User: The target is the PE domain-containing protein from Hoyosella.

Target sequence: MTTPTEQIHLLNALSGGLASGELKLSSEAIGQAIACCDAYINAMARLRRTFVNTDENHGFGNLPSGQAIGRHFADKRLEMATVLGEYIEVAERIKETFVAARQRYAETHSAHVAALGSG

Starting antibody Fv, numbered sequentially along its heavy (H:) and light (L:) chains: VH: EVQLEESGPELVKPGASVKISCKASGYDFDYYYSNWLRQKPGQGLEWIGWVSGGYDDYNEKFKDKATLTADTSSSIVYMHLSSLTSDDNAVYFCTRSLLLYTFDYWGEGTLLTVSS VL: DILMTQTPLSLPVSLGDQASISCRSSQSLLNIFGDNNLEWYLQKPGQSPTLLIYKGSNRASGVPDRFSGSGSGTDFTLKISRVEAEDLGVYYCFQNFAHPPTFGAGTKLEVK

Co-folded model of the target and the binder:
Amino acid sequence: MTTPTEQIHLLNALSGGLASGELKLSSEAIGQAIACCDAYINAMARLRRTFVNTDENHGFGNLPSGQAIGRHFADKRLEMATVLGEYIEVAERIKETFVAARQRYAETHSAHVAALGSG
Amino acid sequence: EVQLEESGPELVKPGASVKISCKASGYDFDYYYSNWLRQKPGQGLEWIGWVSGGYDDYNEKFKDKATLTADTSSSIVYMHLSSLTSDDNAVYFCTRSLLLYTFDYWGEGTLLTVSS
Amino acid sequence: DILMTQTPLSLPVSLGDQASISCRSSQSLLNIFGDNNLEWYLQKPGQSPTLLIYKGSNRASGVPDRFSGSGSGTDFTLKISRVEAEDLGVYYCFQNFAHPPTFGAGTKLEVK
């Protein structure tokens, strides 16, 4: 089983190779890469949700010491939510690269078909 | 052409449930998130949640009110709203997004009226 | 949740005037790539909202160049260089930086 970290590194390497021209991918492979980006995004979004949703103040009471502890845990949850948001941003940037490549393939194919139809 | 065709207006009684739909066409449905948003009369917009490829995510405010599902073979997204009250009176929009939370195409909206 | 504050809430203009709408977020919307996760939507009377601007300043497909978005971090502005009758409606700023994504309360652009 490939870890989320391994998945995003693979996708990043593929997108880099595609952008540099060192790697050529079929339309089907590009589609699979997009689906992998979405699976990663969805996993990170699900995990981030556990840190963003606060139903209560963590039950530490209303005394100054309990309030300070509650603020500390809220701060840590915000930090984790921010980091997971950054992971999503990276994956979305990578997805944009594959989407752009798929659009160029579709435009080239449509132009080729139209040229043949007009011949 | 990209089209999002929502089901028609709904008039329901308090305590009932409703299921509204959004039929997508003109694009590769599997590569997009399908979102639902709410606009109460005379008010702004609220994001409810999205569904895509067996995954979902919700605004915590709506987690006990709304359930989103998709039929990928027919390209239809559904939103089930439960335990309806007059607070649920609104227009409900479906939208699509390629990346999270950029809504480039919208349905016409479904008016939900909850009246006794 | 990130609070999005729009000013003004109502903006009466004469057709042909420049209009300017402000949006301020309760925290920075700038991501690690230098993109602002800020969008603008227009809802014309009786219609669904439409996307005008994404990433703070990029015009969506089909949006006239009289619309421009600017700003960064927490302060954003939408400008309409020459208001036309078709531009009337409610403008919403929207953040997609943090979960849940949230809208401002809207600015109604209307004729004086």
């Amino acid at each position: 089983m490939t870890t989320p970290t391994e998945q995003i590194h693979l996708l990043n390497a593929l997108s880099g190779g595609l952008a540099s021209g060192e790697l050529k991918l079929s339309s089907e492979a590009i589609g699979q890469a997009i689906a992998c980006c979405d699976a990663y995004i969805n996993a990170m979004a699900r995990l981030r949700r556990t840190f963003v949703n606060t139903d209560e103040n963590h039950g530490f009471g209303n005394l100054p010491s309990g309030q300070a502890i509650g603020r500390h845990f809220a701060d840590k949850r915000l930090e984790m939510a921010t980091v997971l948001g950054e992971y999503i941003e990276v994956a979305e940037r990578i997805k944009e690269t594959f989407v752009a490549a798929r659009q160029r393939y579709a435009e080239t194919h449509s132009a080729h078909v139209a040229a043949l139809g007009s011949g | 052409e990209v089209q999002l065709e929502e089901s028609g207006p709904e008039l329901v009684k308090p305590g009932a449930s409703v299921k509204i739909s959004c039929k997508a066409s003109g694009y590769d449905f599997d590569y997009y998130y399908s979102n639902w948003l709410r606009q109460k009369p005379g008010q702004g917009l609220e994001w409810i949640g999205w569904v895509s490829g067996g995954y979902d995510d919700y605004n915590e405010k709506f987690k006990d009110k709304a359930t989103l599902t998709a039929d990928t073979s027919s390209s239809i997204v559904y939103m089930h709203l439960s335990s309806l009250t007059s607070d649920d009176n609104a227009v409900y929009f479906c939208t699509r997004s390629l990346l999270l939370y950029t809504f480039d195409y919208w349905g016409e909206g479904t008016l939900l009226t909850v009246s006794s | 949740d990130i609070l999005m504050t729009q000013t003004p809430l109502s903006l009466p203009v004469s057709l042909g005037d420049q209009a300017s709408i402000s949006c301020r977020s309760s925290q920075s919307l700038l991501n690690i790539f230098g993109d602002n996760n800020l969008e603008w939507y227009l809802q014309k009377p009786g219609q669904s909202p439409t996307l005008l601007i994404y990433k703070g300043s990029n015009r969506a497909s089909g949006v006239p160049d009289r619309f421009s978005g600017s700003g960064s971090g927490t302060d954003f502005t939408l400008k309409i260089s020459r208001v036309e009758a078709e531009d009337l409606g409610v403008y919403y700023c929207f953040q997609n930086f943090a979960h849940p994504p949230t809208f401002g309360a809207g600015t109604k652009l209307e004729v004086k």

Model: All structures and binding outcomes here are predicted from modelled complexes, not measured.

User: What do H:Y31D and H:D57N do together?

Model: The variant scores far below the starting design, which remains the baseline. H:Y31 in CDR-H1 rests against target G31, I34 and R102, while H:D57 in CDR-H2 forms a salt bridge with target R49. The variant has no reliable pose, so losing the ring, the charge or both could be responsible.

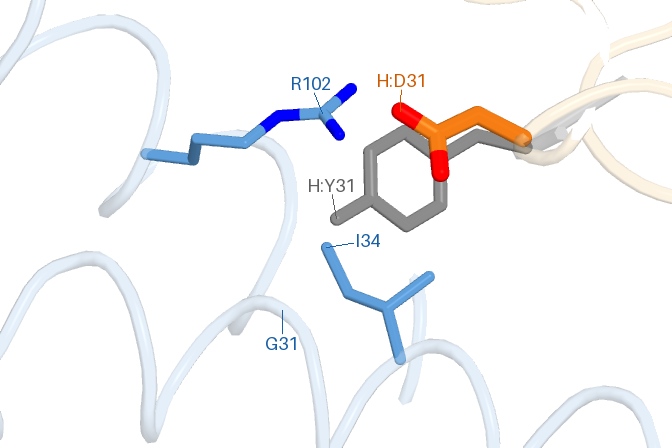
H:Y31D is overlaid on the baseline pose near G31, I34 and R102, with the old side chain gray, the new one orange and target residues blue. Only one of the repeated predictions is pictured each time, with dashes for its possible hydrogen bonds; the text counts only contacts that most of the models share.

User: What about H:Y55N with L:N31S?

Model: The pair is predicted to be neutral and is not kept. H:Y55 in CDR-H2 packs against target N42, and L:N31 in CDR-L1 against target E89. The new asparagine only grazes N42 and R46, and the serine E89, suggesting that neither original contact is essential.

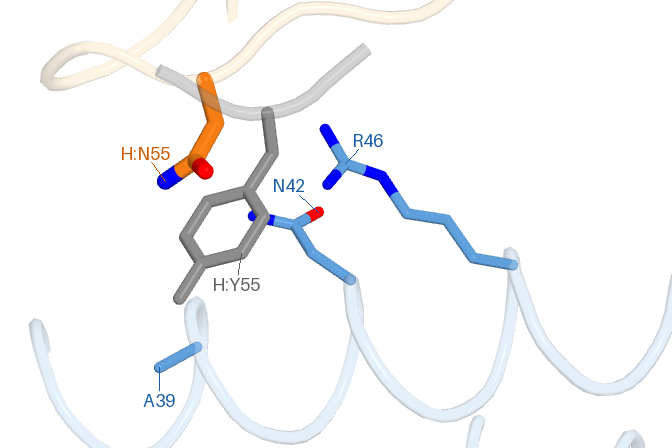
H:Y55N is shown with target A39, N42 and R46.

User: And H:S52P with H:L98F?

Model: The modelled interface deteriorates sharply. H:S52 in CDR-H2 only brushes target N42, but H:L98 in CDR-H3 lies against target K95 and V99 and makes a backbone hydrogen bond to K95. The variant cannot be placed confidently. Proline may distort its loop, or phenylalanine may be too bulky.

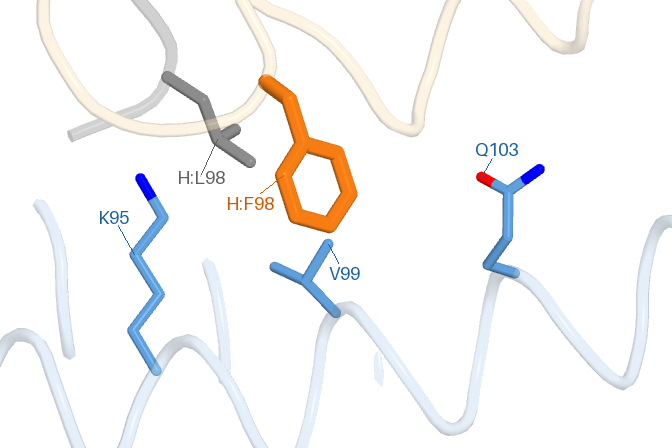
H:L98F is shown with target K95, V99 and Q103.

User: How does H:L98Y with H:L99H fare?

Model: It is a much poorer predicted binder. These neighbouring CDR-H3 leucines cover target K95 and V99, and E92 and E96, respectively. Two rings might crowd that helix, but no dependable pose shows this, and their effects are not separated here.

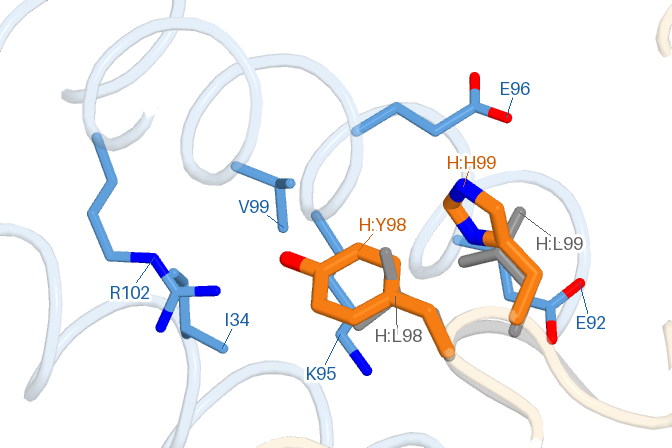
H:L98Y and H:L99H are overlaid on the baseline pose near target I34, E92, K95, E96, V99 and R102.

User: What happens with H:D57Y and L:N31R?

Model: This variant scores well below the baseline. Its pose is uncertain. Tyrosine removes the charge that pairs with target R49, and although arginine could in principle suit target E89, which L:N31 touches, it does not rescue the pair.

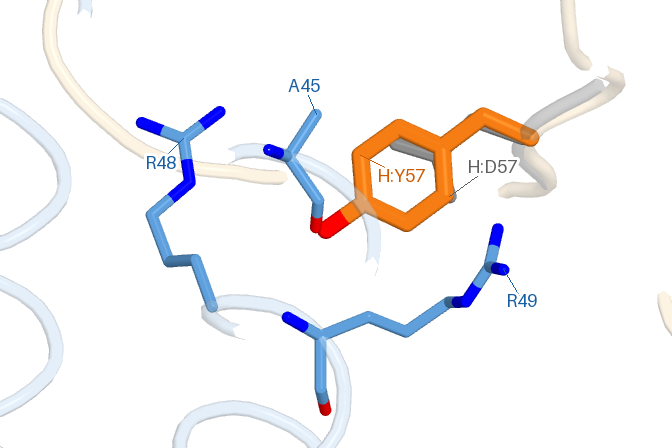
H:D57Y is overlaid on the baseline pose near target A45, R48 and R49.

User: And H:D57W alone?

Model: It is predicted to be strongly deleterious. Aspartate both packs and pairs with target R49, whereas tryptophan yields no trustworthy pose. This single mutation suggests that the position needs a small side chain, a negative charge or both.

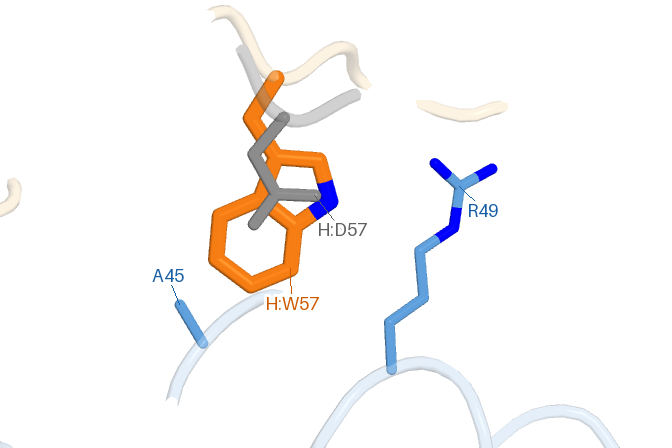
H:D57W is shown with target A45 and R49.

User: What about H:D57Y with H:L100D?

Model: The modelled interface deteriorates badly, with no settled pose. Besides removing the partner of target R49, the variant replaces a CDR-H3 leucine that sits against target I41 and hydrogen-bonds through the backbone to E92. Aspartate probably suits neither that hydrophobic neighbour nor the acidic one, though its share is unknown.

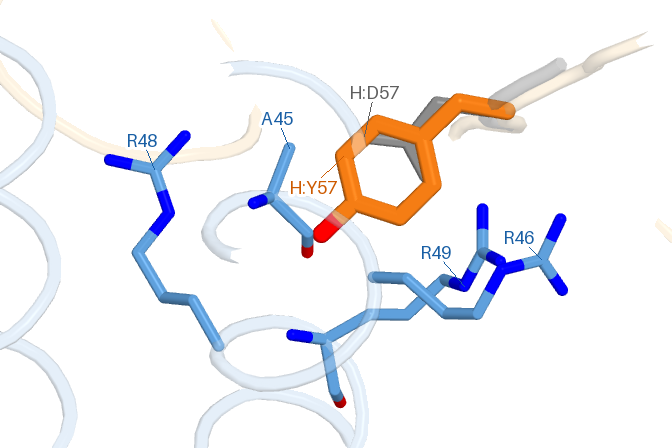
H:D57Y is overlaid on the baseline pose near target A45, R46, R48 and R49.

User: What does H:S52K do?

Model: It scores above the baseline and takes its place. Where serine hardly reaches target N42, the longer, positive lysine packs against target D38 and forms a salt bridge with it. H:Y55 also gains contact with target R46. These gains apparently outweigh the lost hydrogen bonds from H:Y33 to target D38 and from framework H:E60 to target N53.

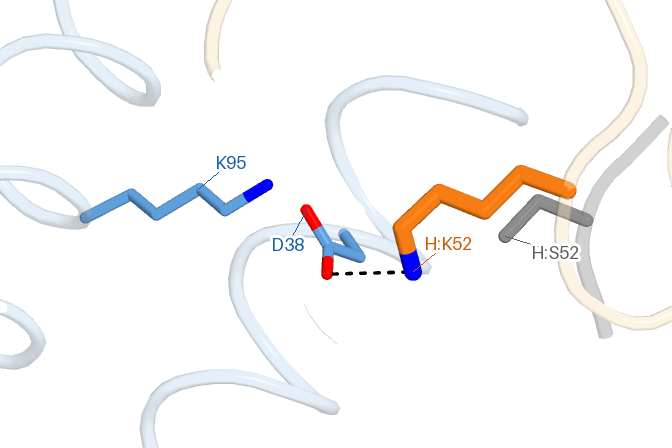
H:S52K is shown with target D38 and K95.

User: From there, what about H:K52M with H:L100K?

Model: The result is a far poorer predicted binder, and its placement is unresolved. Methionine cannot keep the salt bridge to target D38, and lysine brings a charge to where leucine meets hydrophobic target I41. Either could explain the drop.

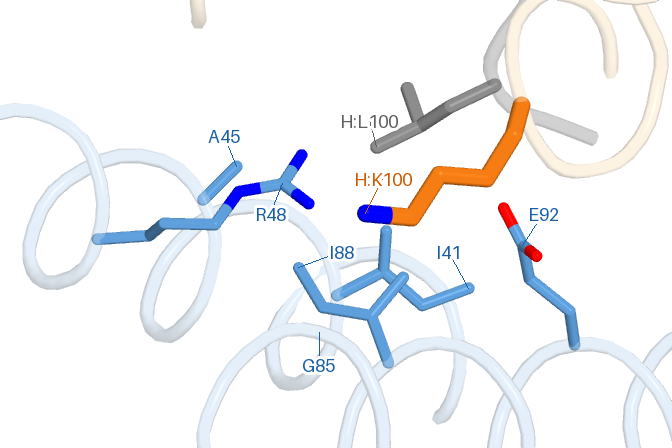
H:L100K is overlaid on the baseline pose near target I41, A45, R48, G85, I88 and E92.

User: How does H:Y55K fare?

Model: It scores far below the baseline. Tyrosine lies against target N42 and R46, while lysine only skims N42. Since asparagine is tolerated in an earlier pair despite little contact, a positive charge near R46 is a likelier cause than lost packing alone.

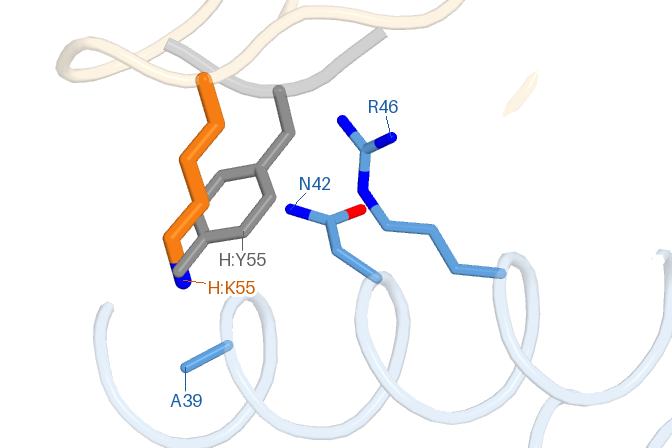
H:Y55K is shown with target A39, N42 and R46.

User: And H:D30K?

Model: The mutation is predicted to be neutral, so the baseline stands. This CDR-H1 aspartate has only a glancing contact with target D38, and lysine finds no lasting partner. The position seems too peripheral for charge reversal to matter.

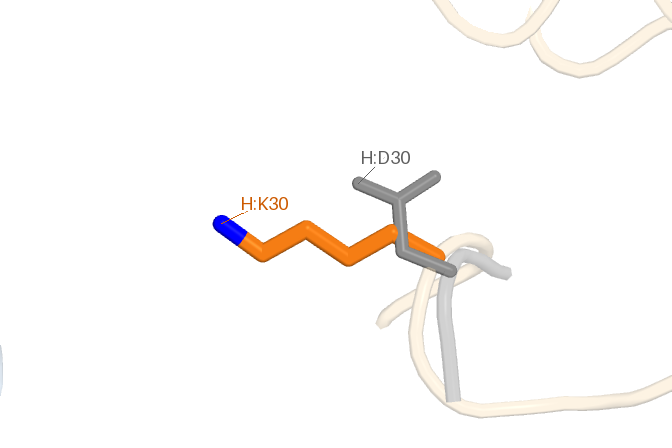
H:D30K is shown with no target residue near enough to draw.

User: What happens with H:Y33V?

Model: The modelled interface deteriorates greatly. This CDR-H1 tyrosine packs against target N42 and hydrogen-bonds to it, while valine, shorter and lacking a hydroxyl, makes no stable contact. H:W50 picks up packing on N42, but H:Y55 loses target R46. Tyrosine's reach and polar tip probably both help.

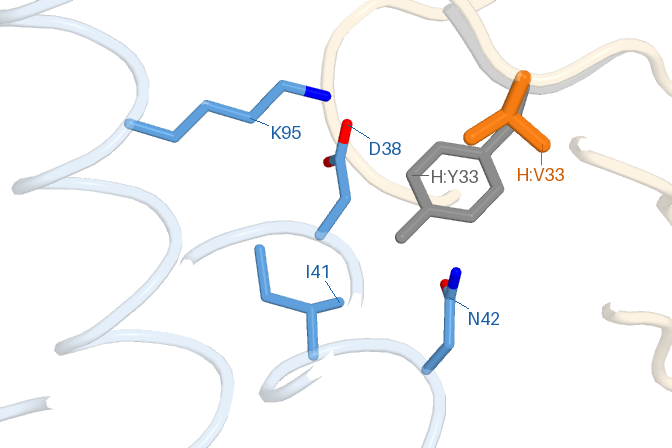
H:Y33V is shown with target D38, I41, N42 and K95.

User: What about H:L99H by itself?

Model: It scores about level with the baseline and is not kept. Histidine retains leucine's packing on target E92 and E96, adds K95 and hydrogen-bonds to E92. Meanwhile H:Y31 loses a backbone hydrogen bond to K95, perhaps cancelling the gain. This points to H:L98Y as the trouble in the earlier pair, although the baseline differs.

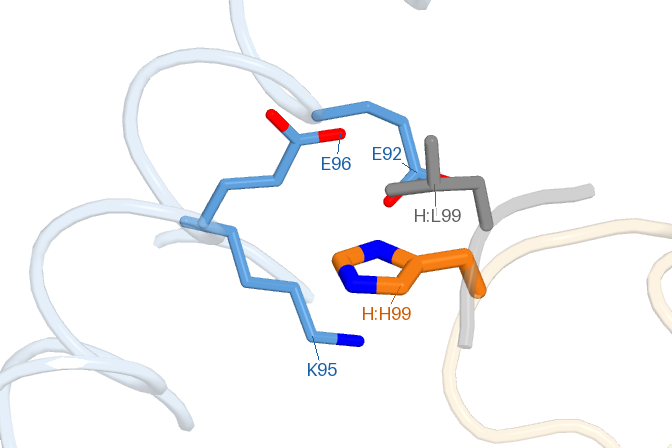
H:L99H is shown with target E92, K95 and E96.

User: And H:Y55D with H:L99R?

Model: The variant is a better predicted binder and becomes the baseline. Aspartate gives up tyrosine's packing on target R46 but stays against N42 and adds a hydrogen bond to it. Where leucine merely touches target E92 and E96, arginine forms salt bridges with E89, E92 and E96. Matching that acidic patch plausibly helps, but neither mutation can be credited alone.

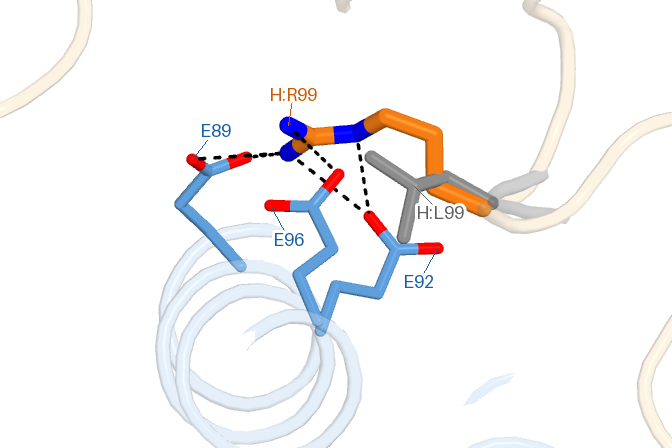
H:L99R is shown with target E89, E92 and E96.

User: What do L:I32N and L:A98G do?

Model: Together they are predicted to be beneficial, and both join the baseline. In CDR-L1, isoleucine only packs against target E86, while asparagine adds side-chain and backbone hydrogen bonds. L:N31 and L:F33 also settle against E86, and H:R99 against target E96, though L:F33 leaves target R93. Neither L:A98 nor L:G98 in CDR-L3 steadily touches the target, so contacts do not explain any contribution there.

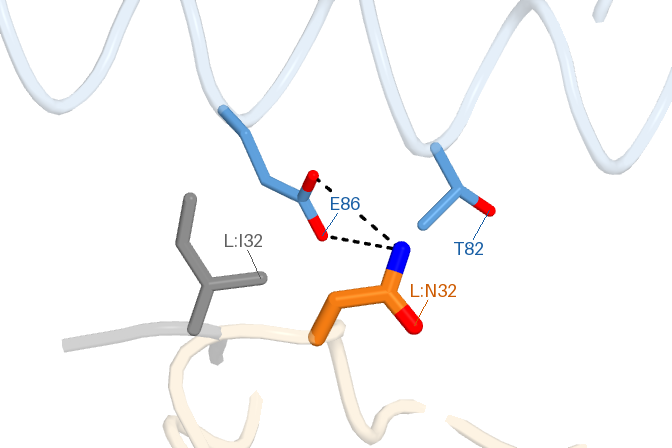
L:I32N is shown with target T82 and E86.

User: How does L:F33M fare?

Model: Predicted binding is essentially unchanged, and phenylalanine stays. Methionine keeps the packing on target E86 and E89 but loses V90, suggesting that a flexible nonpolar side chain can stand in for the ring.

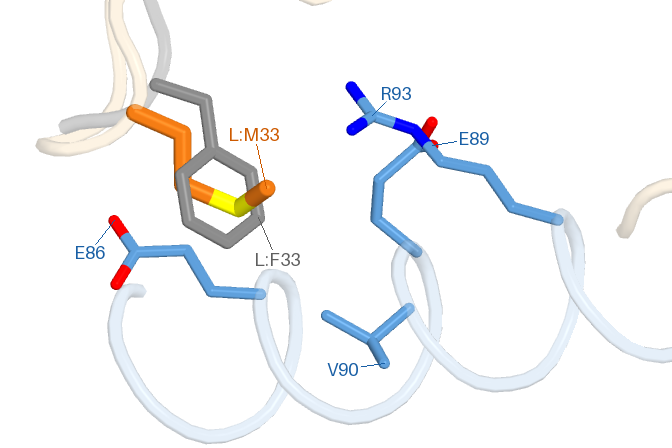
L:F33M is shown with target E86, E89, V90 and R93.

User: Which design is best overall?

Model: The design carrying H:S52K, H:Y55D, H:L99R, L:I32N and L:A98G is best, scoring far above the start with a confidently modelled interface.

Its sequence is: VH: EVQLEESGPELVKPGASVKISCKASGYDFDYYYSNWLRQKPGQGLEWIGWVKGGDDDYNEKFKDKATLTADTSSSIVYMHLSSLTSDDNAVYFCTRSLRLYTFDYWGEGTLLTVSS VL: DILMTQTPLSLPVSLGDQASISCRSSQSLLNNFGDNNLEWYLQKPGQSPTLLIYKGSNRASGVPDRFSGSGSGTDFTLKISRVEAEDLGVYYCFQNFGHPPTFGAGTKLEVK

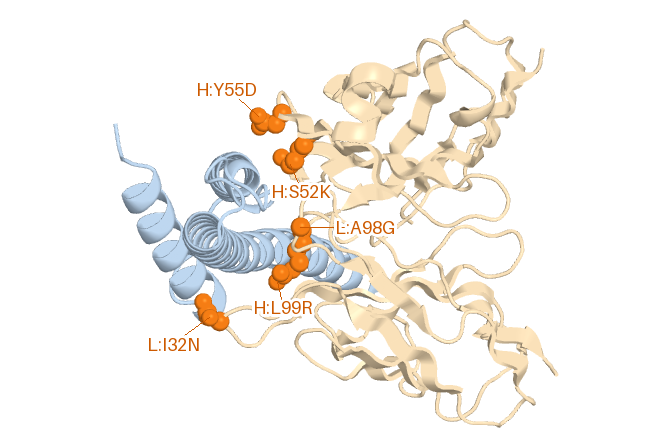
The whole final complex shows the target in pale blue, the binder in pale orange and side chains that differ from the start as orange spheres.

User: What does this target want from a binder?

Model: The predictions favor matching the local charges along its helices. H:K52 pairs with target D38, H:D57 with R49, and H:R99 with E89, E92 and E96. In the final model H:D55 also forms a salt bridge with target R46. Hydrogen-bonding side chains suit target N42, met by H:Y33 and H:D55, and target E86, met by L:N32. Single mutations support H:Y33, H:K52 and H:D57 most directly.

With evidence only from paired mutations, the predictions also favor keeping aromatic H:Y31 against target I34 and R102, and the aliphatic H:L98 and H:L100 against target K95 and I41. H:D30 and L:F33 tolerate the replacements tried. The changes to avoid, on these predictions, are lysine in place of H:D55, large aromatics in place of H:D57, a short side chain in place of H:Y33, and probably rings at H:L98 or charges at H:L100.